# An antibody Fv against a cyanobacterial SMP-30/gluconolaconase/LRE domain protein

The binder covers a surface of strands and loops where isoleucines and leucines lie among glutamines, lysines and acidic residues. It belongs to an SMP-30/gluconolaconase/LRE domain-containing protein from Cyanophyceae, possibly a single domain of it.

Target sequence: MKVDTQGNVYSTGPGGVWIFSPEGKLIDKIAVPEVATNLAWGDQNNQTLYVTANTSVYRIRLQIPGLVSY

Starting design: VH: EVQLVESGGDLVKPGGSLKLSCAASRFPVSIFSMSWVRQTPDKRLEWVATILSDEDEIYYPDSVKGRFTISRDNAKNTLYLQMSSLRSEDTAMYYCARTFLRILEYWGQGTSVTVSS VL: DVVMTQTPLSLPVSLGDQASISCRSSQSLQFSKSIILLHWYLQKPGQSPKVLMYKASYRLSGVSDRFSGSGSGTDFTLKISRVEAEDLGVYFCSQSVDESYTFGAGTKLELK

All structures and interface outcomes here are computed, not measured. Binder residues carry HC (heavy chain) or LC (light chain), and unlabelled residues are the target's. Numbering is sequential along each chain. Each mutant is made from the running best and compared with it.

## LC Y54R

Framework residue LC Tyr54 packs against Gln6 and Ile64. What does arginine do here?

Result: The mutant is predicted to bind far better and becomes the running best. LC Arg54 keeps the Ile64 contact and hydrogen-bonds to Gln63. A flexible polar side chain probably suits these glutamines better than a ring.

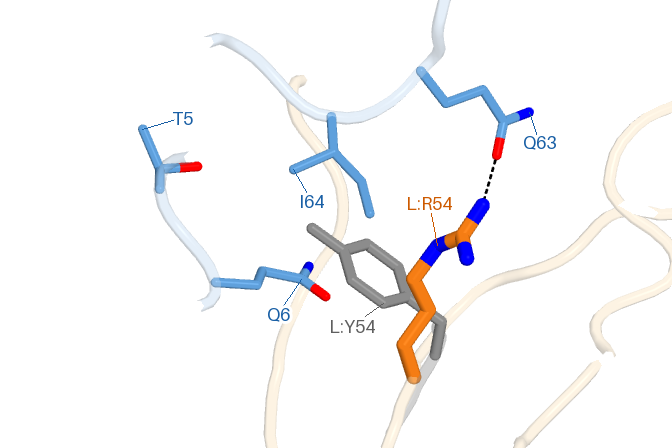
LC Y54R near Gln6, Gln63 and Ile64, with the old side chain gray, the new one orange and target residues blue. These views use one predicted model apiece and draw its polar contacts as dashes; the description keeps to bonds found in a majority of the models.

## HC D54Y

HC Asp54, in CDR-H2, forms a salt bridge with Lys29. What if it becomes tyrosine?

Result: Predicted binding is about the same, so aspartate stays. The tyrosine still packs on Lys29, suggesting that the salt bridge is dispensable.

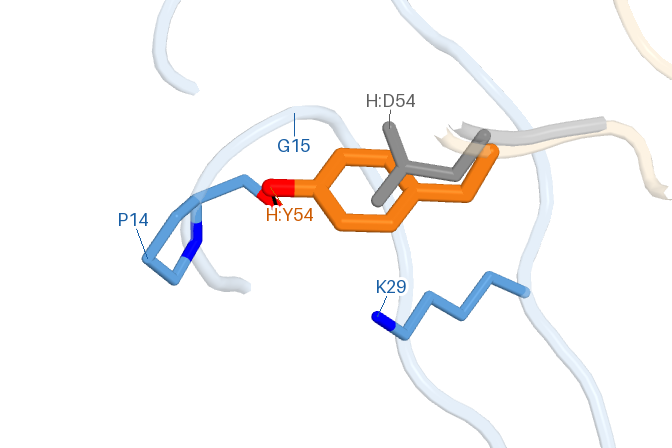
HC D54Y beside Pro14, Gly15 and Lys29.

## HC I31R/L101I

HC Ile31 packs on Ile30, Ala31 and Ile60, while HC Leu101 meets Ile19 and Ile27. How do arginine and isoleucine compare?

Result: The pair is predicted to bind worse and is dropped. HC Arg31 keeps a backbone hydrogen bond to Ala31 but packs only on Ile30, whereas HC Ile101 adds Ile64. Charge on a hydrophobic patch is the likelier cause, though neither substitution is tested alone.

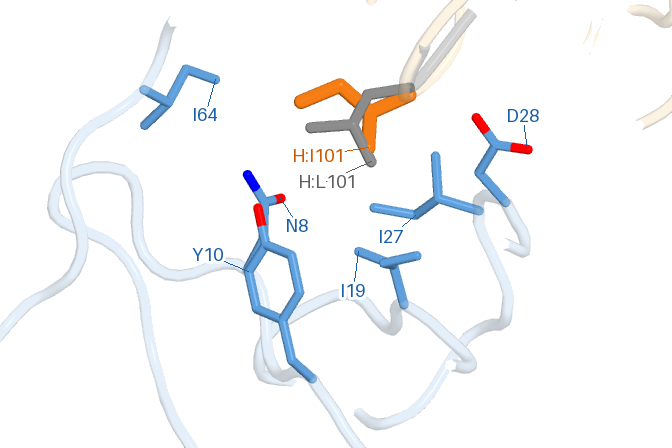
HC L101I among Ile19, Ile27, Asp28 and Ile64.

## HC Y106F

HC Tyr106, in CDR-H3, rests against Gln63. What happens without its hydroxyl?

Result: Little changes in predicted binding, and tyrosine stays. Phenylalanine makes the same contact, so the hydroxyl seems to add little.

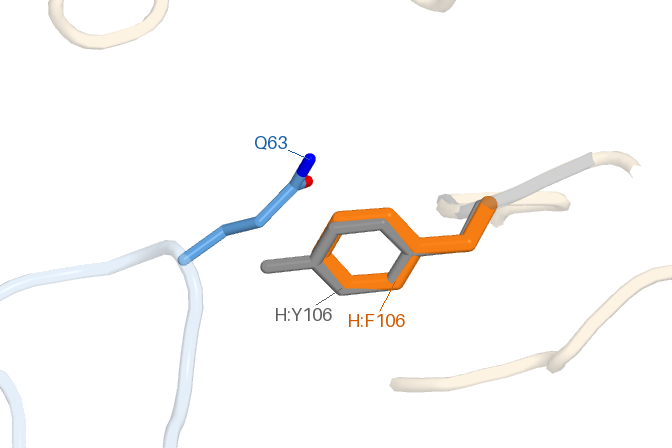
HC Y106F next to Gln63.

## HC S53K/LC Y58L

HC Ser53 hydrogen-bonds to the Lys29 backbone, and LC Tyr58 packs on Gln6. What do lysine and leucine bring?

Result: This mutant is predicted to bind worse and is set aside. HC Lys53 trades the hydrogen bond for a salt bridge with Asp28, and HC Asp54 loses Lys29. LC Leu58 still touches Gln6. The long lysine may disturb CDR-H2, but the two effects cannot be separated.

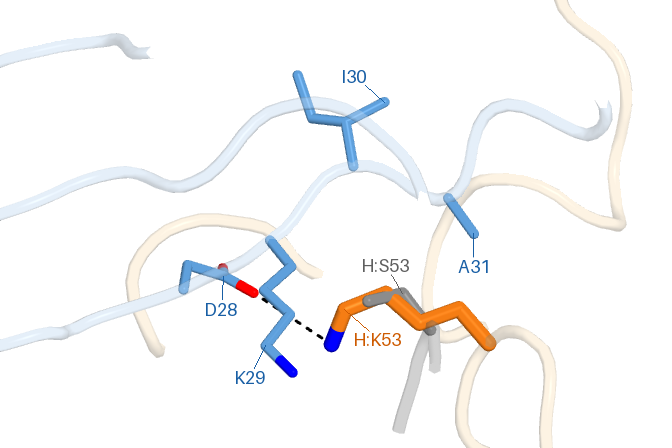
HC S53K by Asp28, Lys29, Ile30 and Ala31.

## HC Y106E

How does glutamate fare in place of HC Tyr106, which packs on Gln63?

Result: Binding is predicted to stay level, so the running best stands. A hydrogen bond to Gln63 replaces the packing, suggesting that this position accepts varied chemistry.

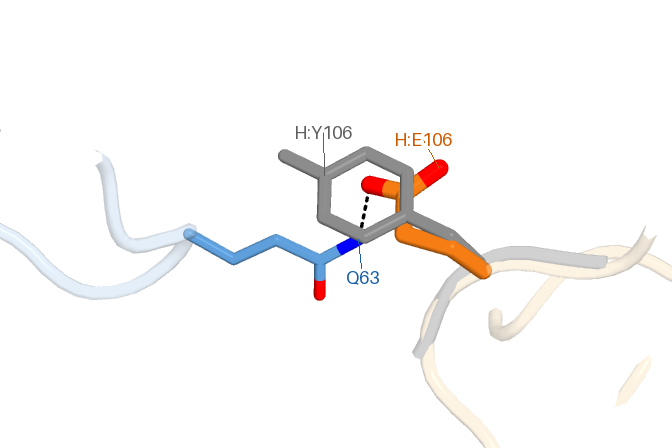
HC Y106E next to Gln63.

## LC I35R

LC Ile35, in CDR-L1, lies against Ser21 and Ile27. What is the effect of arginine?

Result: The mutant is predicted to bind worse, and isoleucine stays. Arginine leaves both partners and sits near Lys25, which LC Phe31 no longer holds. Repulsion between like charges and lost hydrophobic packing probably both contribute.

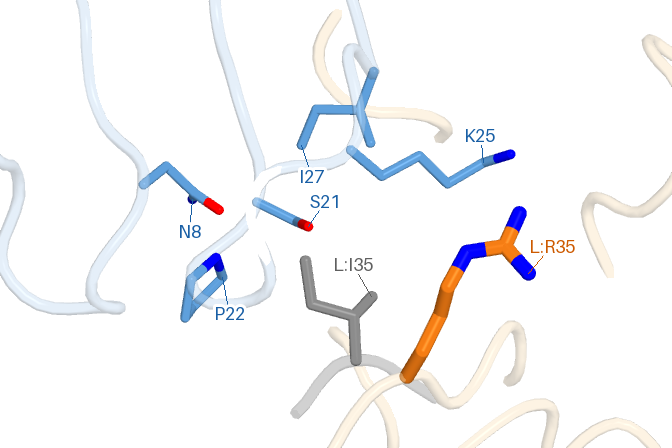
LC I35R near Ser21, Lys25 and Ile27.

## HC F32L

HC Phe32, in CDR-H1, packs on Ile30, Ile60 and Leu62. How does leucine compare?

Result: Predicted to bind better, this mutant becomes the running best. Leucine keeps Ile30 and Ile60 but loses Leu62, so the contacts alone do not explain the gain. A smaller nonpolar group may fit more comfortably.

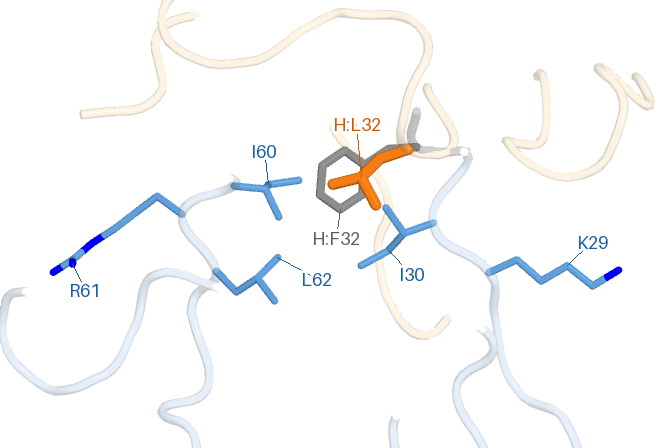
HC F32L facing Ile30, Ile60 and Leu62.

## LC F31L

LC Phe31 packs on Lys25 and Ile27, and its backbone hydrogen-bonds to Lys25. What does leucine do here?

Result: The mutant is predicted to bind far worse and is discarded. Leucine makes no lasting target contact, and LC Ile35 also loses Ile27. A broad ring probably helps seat CDR-L1.

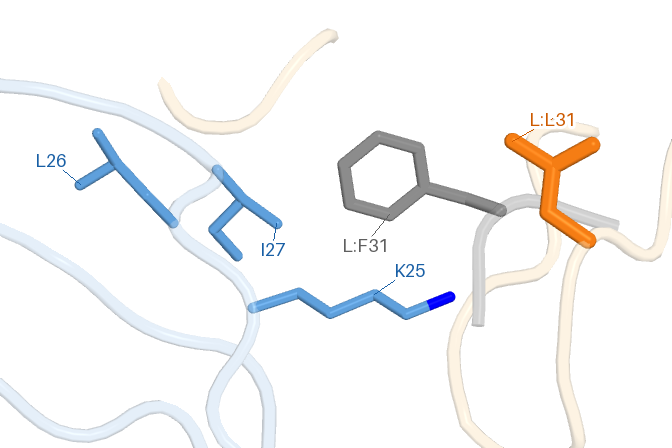
LC F31L beside Lys25, Leu26 and Ile27.

## LC S32N

LC Ser32 hydrogen-bonds to Glu23. What follows if it becomes asparagine?

Result: Serine stays, because the mutant is predicted to bind far worse. Asparagine only grazes Glu23, and LC Phe31 loses Lys25. The loop may shift, but these changes alone do not account for so large a drop.

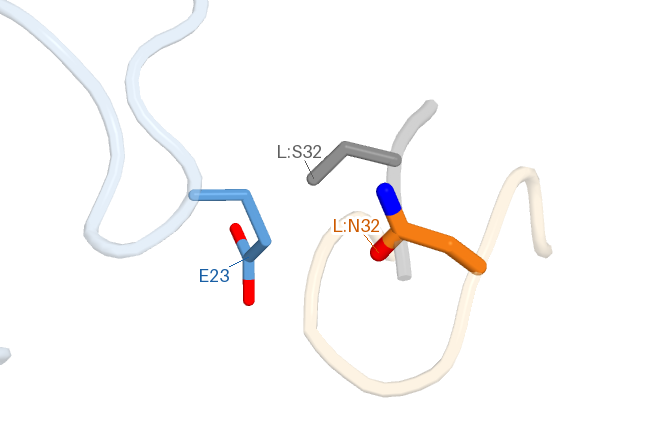
LC S32N near Glu23, with the old binder laid onto the new pose.

## HC I103V/LC R54N

HC Ile103 has no consistent target contact, and LC Arg54 now packs only on Ile64. How do valine and asparagine fare?

Result: Together they are predicted to bind better, and both enter the running best. HC Val103 stays off the target. LC Asn54 hydrogen-bonds to Gln6, LC Lys55 bonds to Asn8, and LC Leu60 reaches Ile64. A short amide may suit this polar area, although valine could help indirectly and neither is tested alone.

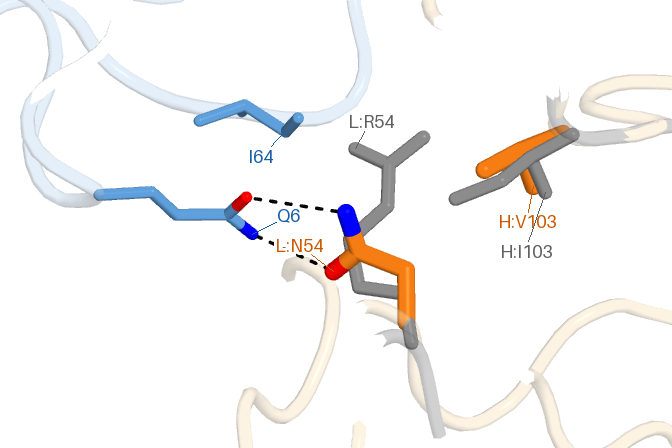
LC R54N/HC I103V, with Gln6 and Ile64 shown.

## LC S32L

LC Ser32 bonds to Glu23 and now also touches Lys25. What about leucine?

Result: No real change in binding is predicted, and serine stays. Leucine packs on Lys25 without the Glu23 bond, while LC Phe31 again loses Lys25. These losses appear tolerable here, leaving asparagine's large penalty unexplained.

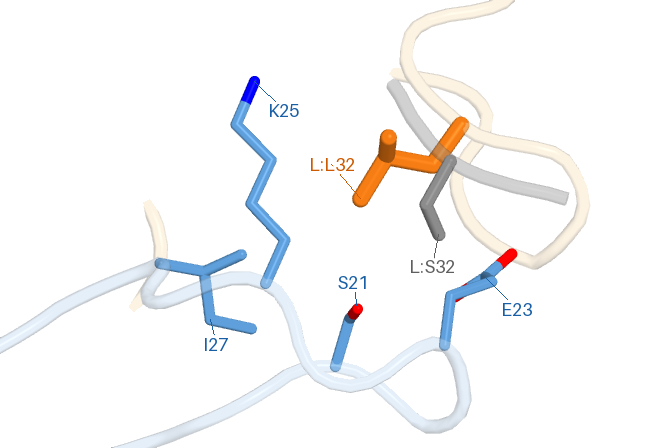
LC S32L near Glu23, Lys25 and Ile27.

## HC R102W

HC Arg102, in CDR-H3, only brushes Ile27 and Asp28. What does tryptophan change?

Result: The mutant is predicted to bind worse and is left behind. Tryptophan packs on Ile27, but LC Phe31 and LC Lys55 lose their hydrogen bonds to Lys25 and Asn8. Its bulk may unsettle the light chain's fit.

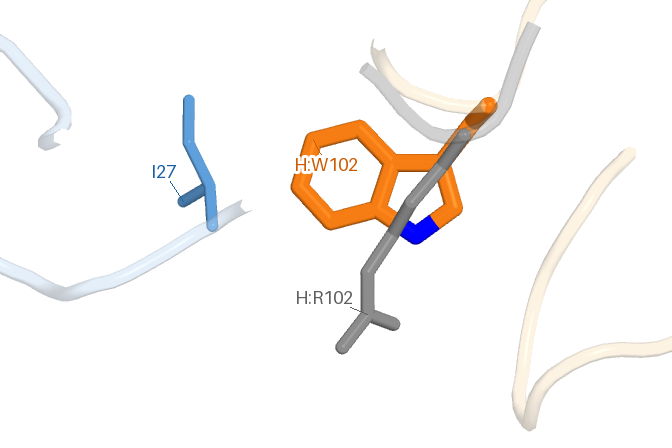
HC R102W beside Ile27.

## LC L60I

LC Leu60, in CDR-L2, packs on Gln63 and Ile64. How does its isomer compare?

Result: The two are predicted to bind about equally, so leucine stays. Isoleucine keeps Gln63 but misses Ile64, a contact that seems to matter little.

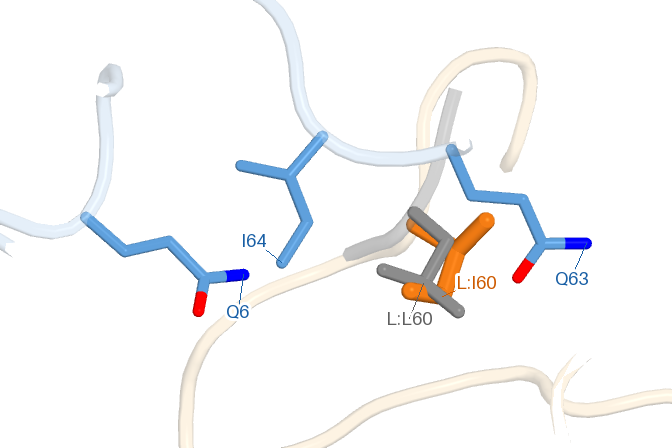
LC L60I near Gln6, Gln63 and Ile64.

## LC F31Y/K33T

LC Phe31 holds Lys25 and Ile27, and LC Lys33 packs on Glu23. What do tyrosine and threonine do?

Result: Predicted binding holds steady, and neither is adopted. LC Tyr31 keeps Lys25 and exchanges Ile27 packing for a hydrogen bond to the Leu26 backbone. The LC Thr33 backbone bonds to Glu23. Retaining the ring probably preserves the loop's seating.

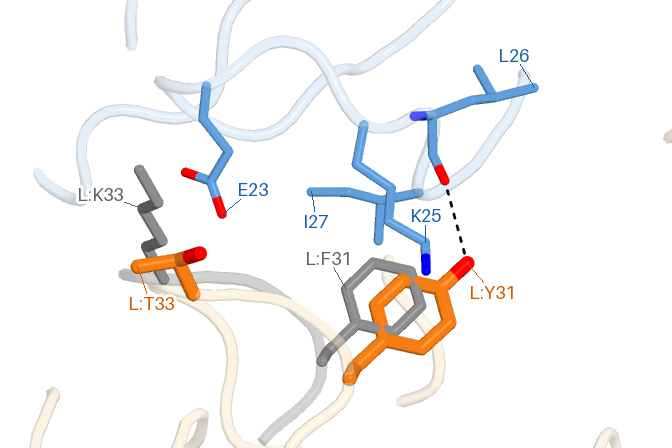
LC F31Y/K33T along Glu23, Lys25, Leu26 and Ile27.

## LC S34H

LC Ser34 hydrogen-bonds to Glu23 through its backbone and side chain. What happens with histidine?

Result: The prediction is essentially unchanged, so serine remains. Histidine preserves that bonding and adds packing on Pro22 and Glu23, which apparently offers no net gain.

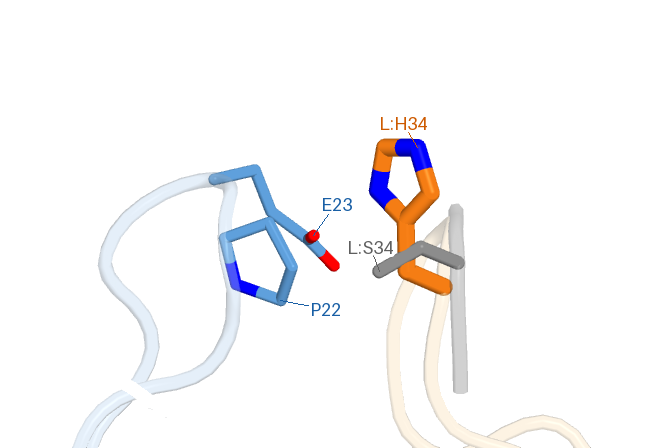
LC S34H by Pro22 and Glu23.

## HC L32R

HC Leu32 now packs only on Ile30. How does arginine fare?

Result: It is predicted to bind worse, and leucine stays. Arginine still touches Ile30, but HC Ile31 loses Ile60, HC Phe100 loses Ile30, and HC Arg98 loses its bond to the Arg61 backbone. A long, charged group probably disrupts this hydrophobic cluster.

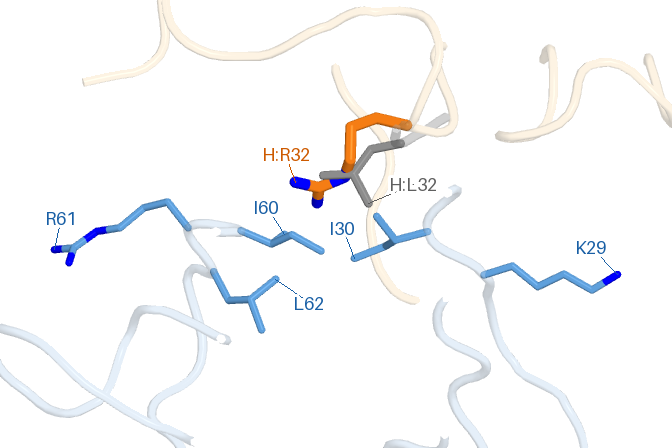
HC L32R facing Ile30, Ile60, Arg61 and Leu62.

## The final design

The best design carries HC F32L/HC I103V/LC Y54N and is predicted to bind far better than the start, with a confidently modelled interface.

Final sequence: VH: EVQLVESGGDLVKPGGSLKLSCAASRFPVSILSMSWVRQTPDKRLEWVATILSDEDEIYYPDSVKGRFTISRDNAKNTLYLQMSSLRSEDTAMYYCARTFLRVLEYWGQGTSVTVSS VL: DVVMTQTPLSLPVSLGDQASISCRSSQSLQFSKSIILLHWYLQKPGQSPKVLMNKASYRLSGVSDRFSGSGSGTDFTLKISRVEAEDLGVYFCSQSVDESYTFGAGTKLELK

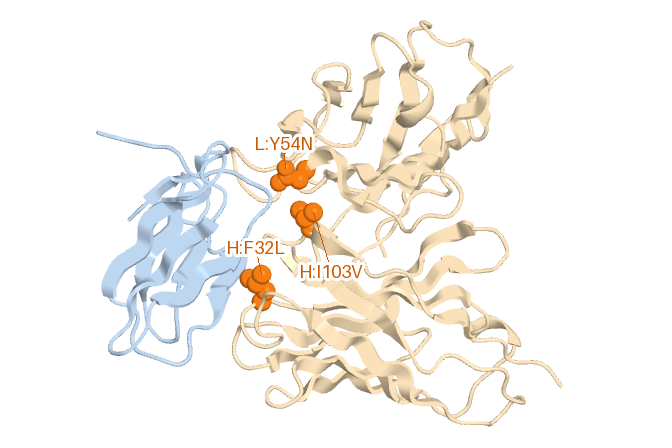
The final complex, with the target pale blue, the binder pale orange and side chains that differ from the start as orange spheres.

## What the predictions favor

The predictions favor nonpolar heavy-chain residues over the target's hydrophobic strands: HC Ile31 and a compact HC Leu32 around Ile30, with HC Phe100 and HC Leu101 around Ile19. HC Phe100 is never varied, so its role rests on contacts alone.

On the light chain, they favor an aromatic ring at LC 31 against Lys25, isoleucine at LC 35 against Ile27, and a polar hydrogen-bonding side chain at LC 54 near Gln6 and Gln63. HC 54, HC 106, LC 34 and LC 60 tolerate the alternatives tried.

They disfavor arginine at HC 32 or LC 35, tryptophan at HC 102, and especially leucine at LC 31 or asparagine at LC 32. Positive charge at HC 31 or HC 53 is also suspect, though tested only in paired substitutions.